# Tuning a minibinder against a Rothia tail terminator

The target is a tail terminator protein from Rothia, or possibly one domain of it. Its binding site spans a helix, neighboring strands and several loops, mixing nonpolar side chains with charged ones.

Target sequence: MTPQVGSGMLHAPDVFAALRKEVKSLWGSPVYVAEPPNPRPDGVFAVFTPSGGAEGSPAHGQRAFIADVWGSTAQDAYNAAEELRGALRSIVNQEVLVSVGKPVLVYGVDPVGGVVWMPDPDDKIPRFRMNFTVTYRNTWIDQL

The starting design is a 63-residue minibinder that meets the site with two helices.

Starting sequence: PSKSPNGKPSEEEKKALNAILIILSNIVWALKELKMAGVYPEEMEKLMNEVHAAIEEVDRMLQ

Backbone model:
Amino acid sequence: MTPQVGSGMLHAPDVFAALRKEVKSLWGSPVYVAEPPNPRPDGVFAVFTPSGGAEGSPAHGQRAFIADVWGSTAQDAYNAAEELRGALRSIVNQEVLVSVGKPVLVYGVDPVGGVVWMPDPDDKIPRFRMNFTVTYRNTWIDQL
Amino acid sequence: PSKSPNGKPSEEEKKALNAILIILSNIVWALKELKMAGVYPEEMEKLMNEVHAAIEEVDRMLQ
């Protein structure tokens, strides 16, 4: 697996890590990238996982990611997933910092499909899965 | 005023801390890929937990 894909100016994990931080502020429960810690926290938490997409140019991209939401009950997980969906959708025309001196303008985070029941088979903890795309522009590249 | 002597980060410090969060998140991703590939999976999971703890510490510094 190559650690650097595409232009090298902006990577999908960088955008998702920035979204993690912004969403944690808005949503209030723990948000992790890639995988939760072990042991997993009790209660509501989310994990963002890249799931594809392509950079259309050095300055623009659209990336797909998965957001999984766990909770103590199916109702808690579902309610939290709907709230997270709302928090992600509220990130519109928002500049985020993906590294020192590299701002990215997030045009939006759009749901793909719905909130899907997908319990964690290993621990049987209630979990819902959502799919999103994030559309962004790398504004500092535009000035080169 | 560019400085915050009592623990609140300046704007420049916030930018650096946010950059650290991005780096740590990339490390979590790399550790997950190694774990999925079967490369020392128990050790990669332990390291992942340590990196998550570091992320949480930086989150607190940014509050």
């Amino acid at each position: 697996m190559t650690p650097q894909v595409g232009s090298g100016m902006l990577h999908a994990p960088d955008v998702f890590a920035a979204l993690r931080k912004e969403v944690k502020s808005l949503w209030g429960s723990p948000v992790y990238v890639a995988e939760p810690p072990n042991p997993r926290p009790d209660g509501v938490f989310a994990v963002f996982t890249p799931s594809g997409g392509a950079e259309g140019s050095p300055a623009h991209g659209q990336r797909a990611f998965i957001a999984d939401v766990w909770g103590s009950t199916a109702q808690d997980a579902y309610n939290a997933a709907e709230e997270l969906r709302g928090a992600l959708r509220s990130i519109v025309n928002q500049e985020v910092l993906v590294s020192v001196g590299k701002p990215v303008l997030v045009y939006g985070v759009d749901p793909v499909g719905g909130v899907v029941w997908m319990p964690d088979p290993d621990d049987k903890i209630p979990r819902f899965r959502m799919n999103f795309t994030v559309t962004y522009r790398n504004t500092w590249i535009d000035q080169l | 005023p560019s400085k915050s002597p009592n623990g609140k980060p300046s704007e420049e410090e916030k930018k650096a801390l946010n950059a650290i969060l991005i780096i740590l998140s990339n490390i979590v991703w790399a550790l997950k890929e190694l774990k999925m590939a079967g490369v020392y999976p128990e050790e990669m999971e332990k390291l992942m937990n340590e990196v998550h703890a570091a992320i949480e510490e930086v989150d607190r510094m940014l509050q």

Every structure and binding outcome here comes from computation, not experiment. Each mutant is built on the running best and compared with it, and all swaps are in the binder.

## 1. I22K

Q: Ile22, in the binder's first helix, rests against target Asp14 and Val98. What does I22K do?

A: It is predicted to weaken binding, and the mutant has no reliable bound structure. Lysine could pair with an aspartate, but losing a branched nonpolar side chain probably costs more.

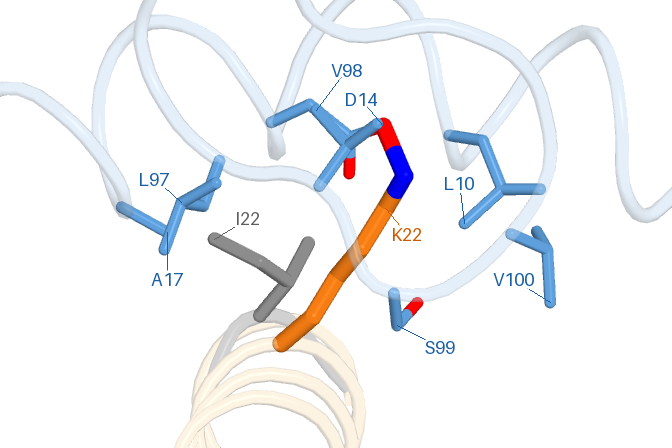
I22K near target Asp14 and Val98, with the old side chain gray, the new one orange and target residues blue. Only one of the repeated predictions is pictured each time, with dashes for its possible hydrogen bonds; some don't hold up in repeat predictions, and the text doesn't count them.

## 2. N18W/K32L/N49D

Q: Binder Asn18 touches target Leu97, Lys32 hydrogen-bonds to the target's Ala34 backbone, and second-helix Asn49 meets target Pro37 and the Asn38 backbone. How does N18W/K32L/N49D fare?

A: Predicted affinity is lower, with the placement uncertain. Added bulk or lost hydrogen bonds could be responsible, but no single swap can be blamed.

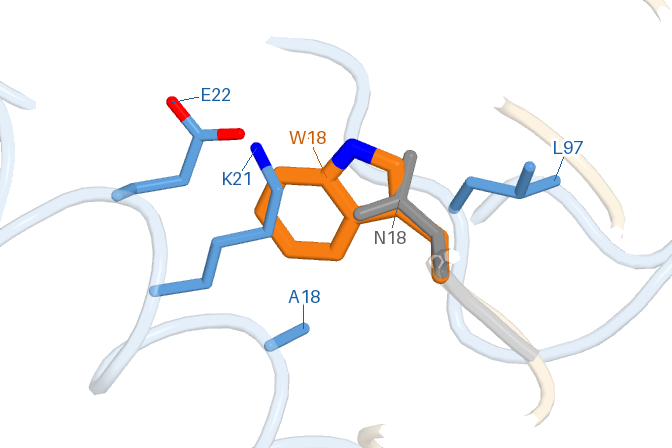
N18W near target Lys21 and Leu97, overlaid on the earlier design's pose.

## 3. W29F

Q: Trp29, in the binder's first helix, lies on target Ala34 and Pro50. What follows from the smaller ring of W29F?

A: The swap is expected to enhance affinity, and the mutant becomes the running best. Phe29 keeps both contacts and adds target Phe16 and Val33, suggesting that it settles better into this nonpolar pocket. Binder Glu56 and Asp59 also gain packing against target Tyr32 and Lys24, while Asn49 leaves target Pro37.

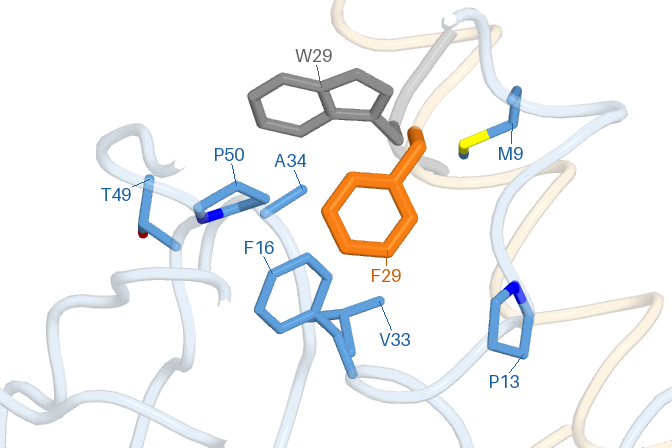
W29F among target Phe16, Val33, Ala34 and Pro50.

## 4. D59E

Q: On the binder's second helix, Asp59 forms a salt bridge with target Arg20 and touches Lys24. Does the longer acid of D59E matter?

A: The mutant scores below the running best and cannot be placed with confidence. The charge is unchanged, so the extra carbon may misalign the salt bridge.

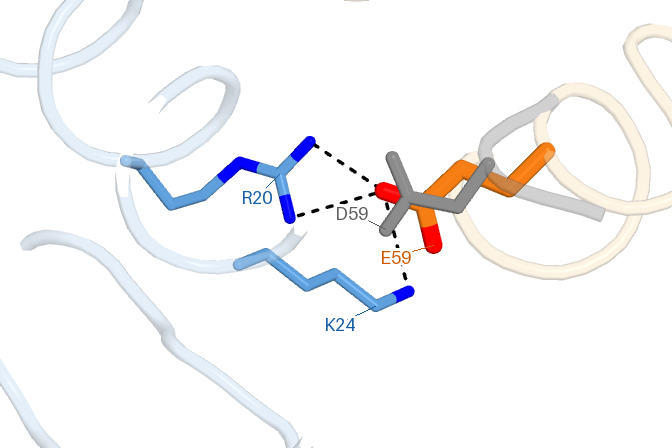
D59E beside target Arg20 and Lys24.

## 5. H52K

Q: Second-helix His52 of the binder nestles against target Tyr32 and Pro37 and hydrogen-bonds to the Glu35 backbone. What happens with H52K?

A: It is predicted to destabilize the complex severely, leaving no dependable structure. A flexible lysine probably cannot supply both flat packing and a well-aimed hydrogen bond.

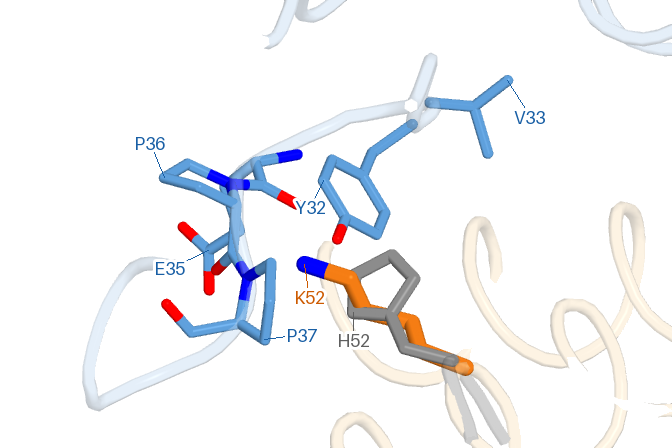
H52K near target Tyr32, Glu35 and Pro37, overlaid on the earlier design's pose.

## 6. F29H/K35R/E45D

Q: Binder Phe29 fills the nonpolar pocket, Lys35 pairs with target Glu35, and Glu45 hydrogen-bonds to target Asn38. What comes of F29H/K35R/E45D?

A: Predicted affinity is far lower, and the binding mode is unresolved. A polar histidine in the pocket is a plausible cause, though the swaps are not separated.

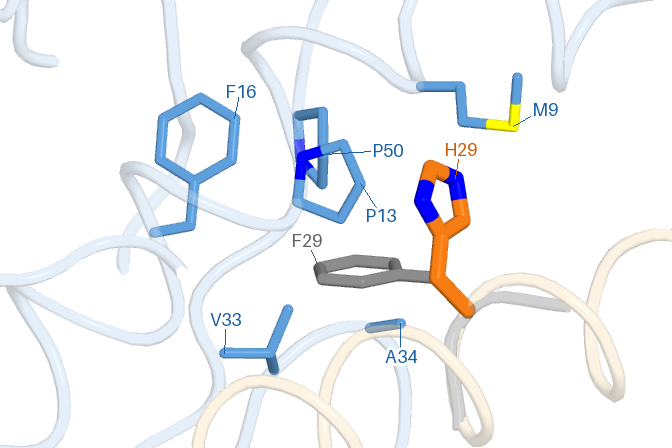
F29H among target Phe16, Val33 and Pro50.

## 7. F29M

Q: The binder's Phe29 ring contacts target Phe16, Val33, Ala34 and Pro50. How does F29M, also nonpolar, compare?

A: It is expected to reduce affinity, and no clear pose emerges. The pocket seems to favor a rigid ring over a flexible chain.

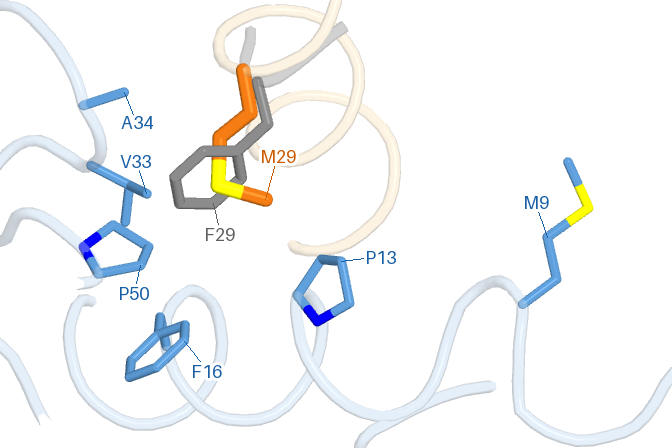
F29M among target Phe16, Ala34 and Pro50.

## 8. K32L/N49K/H52K

Q: Binder Lys32, Asn49 and His52 hydrogen-bond to the target backbone at Ala34, Asn38 and Glu35, respectively. What does K32L/N49K/H52K do?

A: This mutant scores far below the running best, with no trustworthy placement. H52K alone carries a large penalty, so it could account for the result.

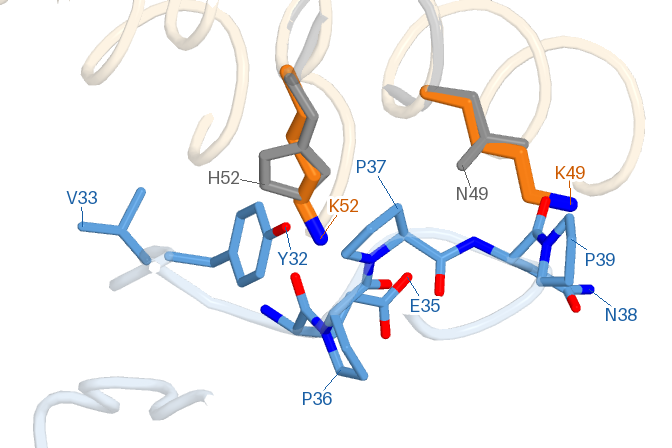
H52K and N49K near target Tyr32, Pro37 and Asn38, overlaid on the earlier design's pose.

## 9. K32F

Q: Binder Lys32, on the first helix, touches target Ala34 and hydrogen-bonds to its backbone. What is the effect of K32F?

A: It is predicted to strengthen binding greatly, giving a new running best. The hydrogen bond goes, but Phe32 covers target Ala34 and Glu35, and binder Lys35 now also leans on Glu35. A broad ring probably buries this loop better than lysine does.

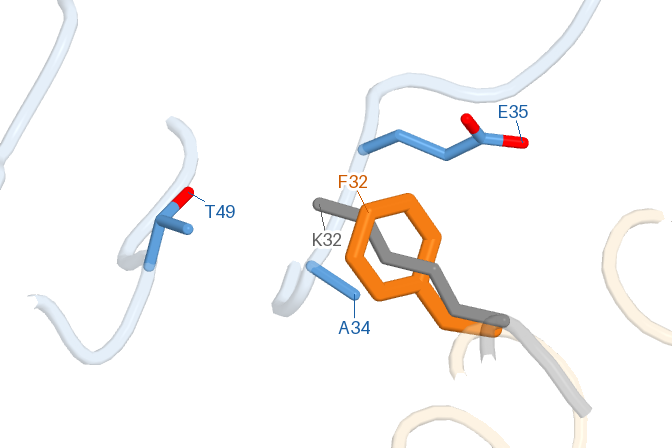
K32F beside target Ala34 and Glu35.

## 10. V28I

Q: First-helix Val28 of the binder touches target Val33. What does the extra carbon of V28I bring?

A: Predicted affinity is lower. Ile28 has the same partner, while binder Lys35 loses its packing on target Glu35. These contacts do not clearly explain the drop.

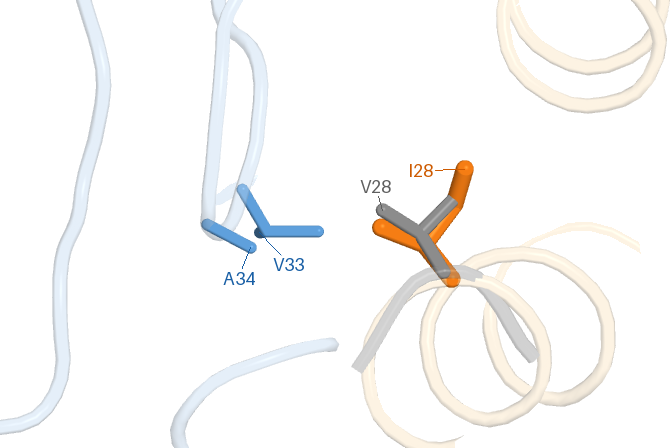
V28I beside target Val33 and Ala34.

## 11. S25T

Q: Ser25, midway along the binder's first helix, contacts target Ala17. How does S25T fare?

A: The swap is predicted to stabilize the complex and is carried forward. Thr25 also reaches target Val33, so its methyl group may fill a small gap. Binder Lys15 gains contact with target Val98, while Asn18 meets target Leu97 and hydrogen-bonds to the Val98 backbone. Binder Ile22 leaves target Ala18, and Asn26 loses a hydrogen bond to target Asp14.

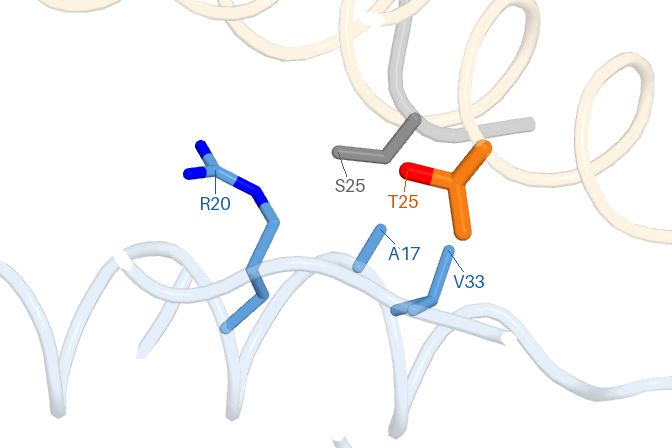
S25T near target Ala17, Arg20 and Val33.

## 12. I22L

Q: Binder Ile22 now sits against target Asp14 and Leu97. What changes with its isomer, in I22L?

A: The swap is expected to reduce affinity. Leu22 keeps only Asp14, and binder Lys15 and Asn18 lose their hold on target Val98. Isoleucine's branching, and not just its nonpolar character, appears to suit this spot.

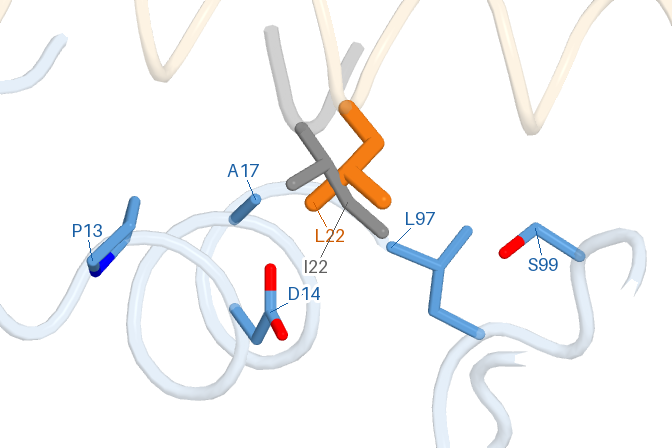
I22L near target Asp14 and Leu97.

## 13. L21H

Q: Leu21, in the binder's first helix, lies along target Lys21. What does L21H do?

A: It is predicted to weaken binding sharply, and the pose becomes uncertain. Leucine probably covers the lysine's hydrocarbon stem, a job less suited to a polar ring.

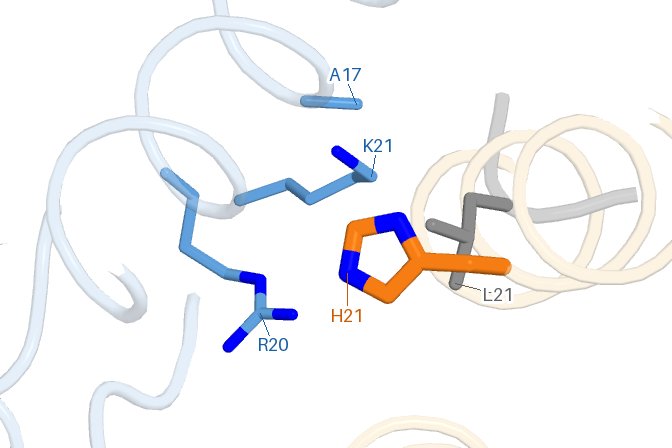
L21H near target Ala17, Arg20 and Lys21.

## 14. N49Q

Q: Binder Asn49 hydrogen-bonds to the backbone of target Asn38. How does the longer amide of N49Q compare?

A: Predicted affinity falls steeply. Gln49 touches Asn38 without the hydrogen bond, and binder Lys15 and Asn18 lose contacts at target Leu97 and Val98. The bond likely needs asparagine's shorter reach.

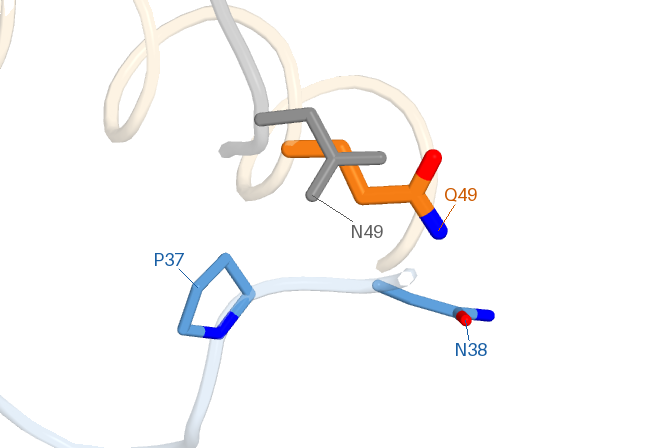
N49Q beside target Pro37 and Asn38.

## 15. F29Y

Q: Binder Phe29 now contacts target Met9, Phe16, Val33, Ala34 and Pro50. What does the hydroxyl of F29Y bring?

A: The mutant scores far below the running best. Tyr29 hydrogen-bonds to the target's Phe48 backbone but loses Met9 and Phe16. Binder Ile22 gains target Ala18, Val98 and Ser99, while Lys15 and Asn18 release Val98. Accommodating the hydroxyl may shift the helix, at a cost the new bond cannot repay.

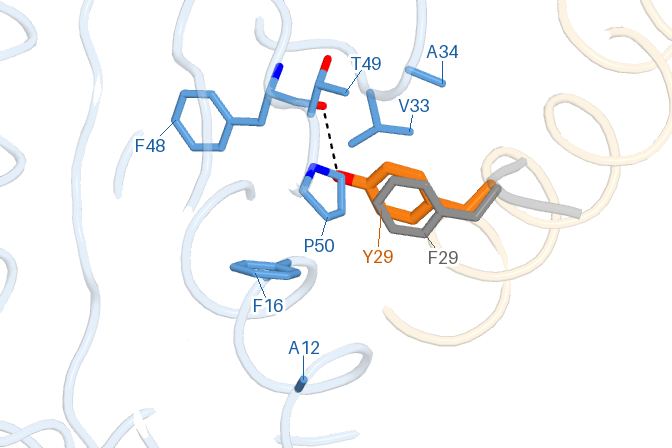
F29Y near target Phe16, Phe48 and Pro50.

## 16. F29T/E45H/L62Y

Q: Binder Phe29 occupies the pocket, Glu45 hydrogen-bonds to target Asn38, and Leu62 touches target Lys21. What results from F29T/E45H/L62Y?

A: Together they are predicted to destabilize the complex greatly, and no convincing pose is found. Threonine probably underfills the pocket, though the other swaps may contribute.

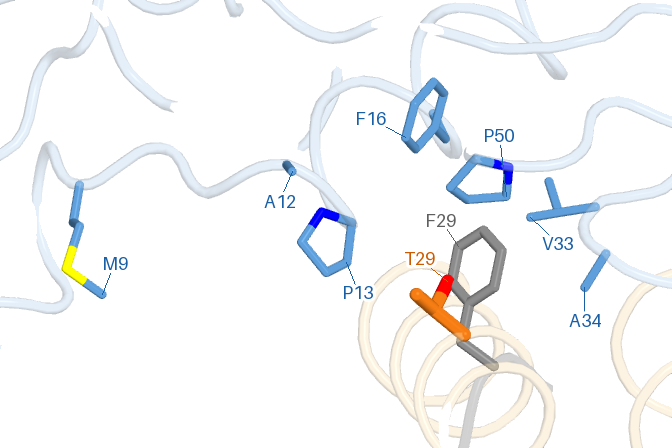
F29T among target Phe16, Val33 and Pro50.

## 17. F32M/E33I/H52I

Q: Binder Phe32 covers target Ala34 and Glu35, Glu33 touches target Val5 and Met9, and His52 meets target Tyr32, Pro37 and the Glu35 backbone. How does F32M/E33I/H52I fare?

A: Predicted affinity is much lower, and the bound arrangement is unclear. Removing two rings and a backbone hydrogen bond could explain this, but the blame cannot be divided.

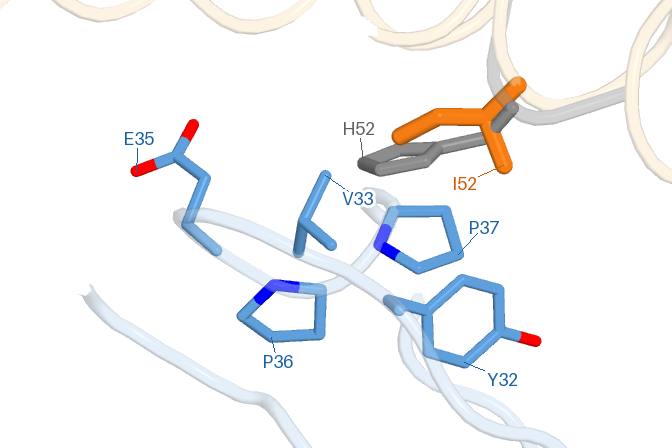
H52I near target Tyr32, Glu35 and Pro37, overlaid on the earlier design's pose.

## 18. P1H/V28I/E45D

Q: Binder Pro1, in a loop, has no lasting target contact, Val28 touches target Val33, and Glu45 hydrogen-bonds to target Asn38. What does P1H/V28I/E45D do?

A: The trio is expected to enhance affinity and joins the running best. His1 makes no consistent contact, Ile28 keeps Val33, and Asp45 keeps its hydrogen bond despite nearing the like-charged target Glu35. Binder Ile22, Thr25 and Phe29 gain target Pro13, Phe16 and His11, respectively, while contacts with target Val5 and Met9 disappear. The helix may sit better, but no one swap earns the credit, and V28I alone scored below an earlier running best.

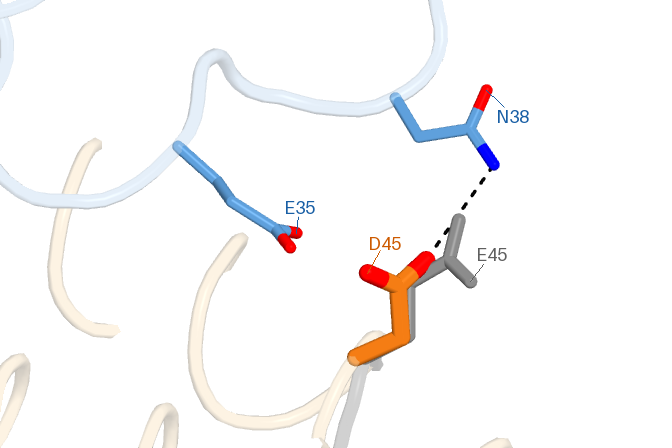
E45D beside target Glu35 and Asn38.

## 19. I23Q/I55L/L62F

Q: Binder Ile23 has no persistent target contact, while second-helix Ile55 and Leu62 rest on target Arg20 and Lys21. What follows from I23Q/I55L/L62F?

A: The swaps are predicted to weaken binding substantially. Gln23 makes no steady contact, and Leu55 and Phe62 keep the same partners. Binder Glu56 and Asp59 gain packing on target Tyr32 and Lys24, but the first helix's recent contacts with target Pro13, Phe16 and His11 are lost. That trade may be costly, though its source is unclear.

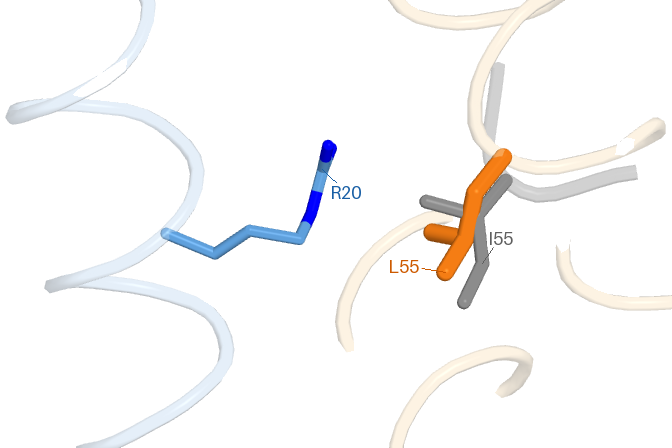
I55L beside target Arg20.

## What this target wants

The overall best is mutant 18, carrying P1H/S25T/V28I/W29F/K32F/E45D. Its predicted affinity is far higher than the starting design's, and its interface is modelled with confidence.

Final sequence: HSKSPNGKPSEEEKKALNAILIILTNIIFALFELKMAGVYPEEMDKLMNEVHAAIEEVDRMLQ

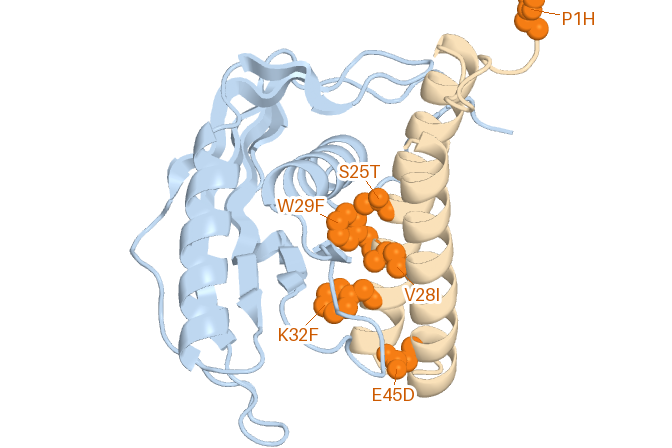
The final complex, with the target pale blue, the binder pale orange and side chains that differ from the start as orange spheres.

On the binder's first helix, the predictions favor closely fitted, largely nonpolar packing. Phe29 suits the pocket around target Phe16, Val33, Ala34 and Pro50 better than tryptophan, tyrosine or methionine does, and Phe32 covers target Ala34 and Glu35. Beside them, the models prefer β-branched Ile22 and Thr25, with Leu21 along target Lys21.

On the second helix, they favor polar side chains of the right reach: binder Asn49 and His52 for the target backbone at Asn38 and Glu35, and Asp59 for target Arg20 and Lys24. Support for binder His1, Ile28 and Asp45 comes only as a group.

The predictions argue against lysine at binder positions 22 and 52, histidine at 21, a hydroxyl on the ring at 29, and longer side chains at 49 and 59. Even seemingly conservative swaps can lower predicted affinity here, so shape deserves as much attention as chemical class.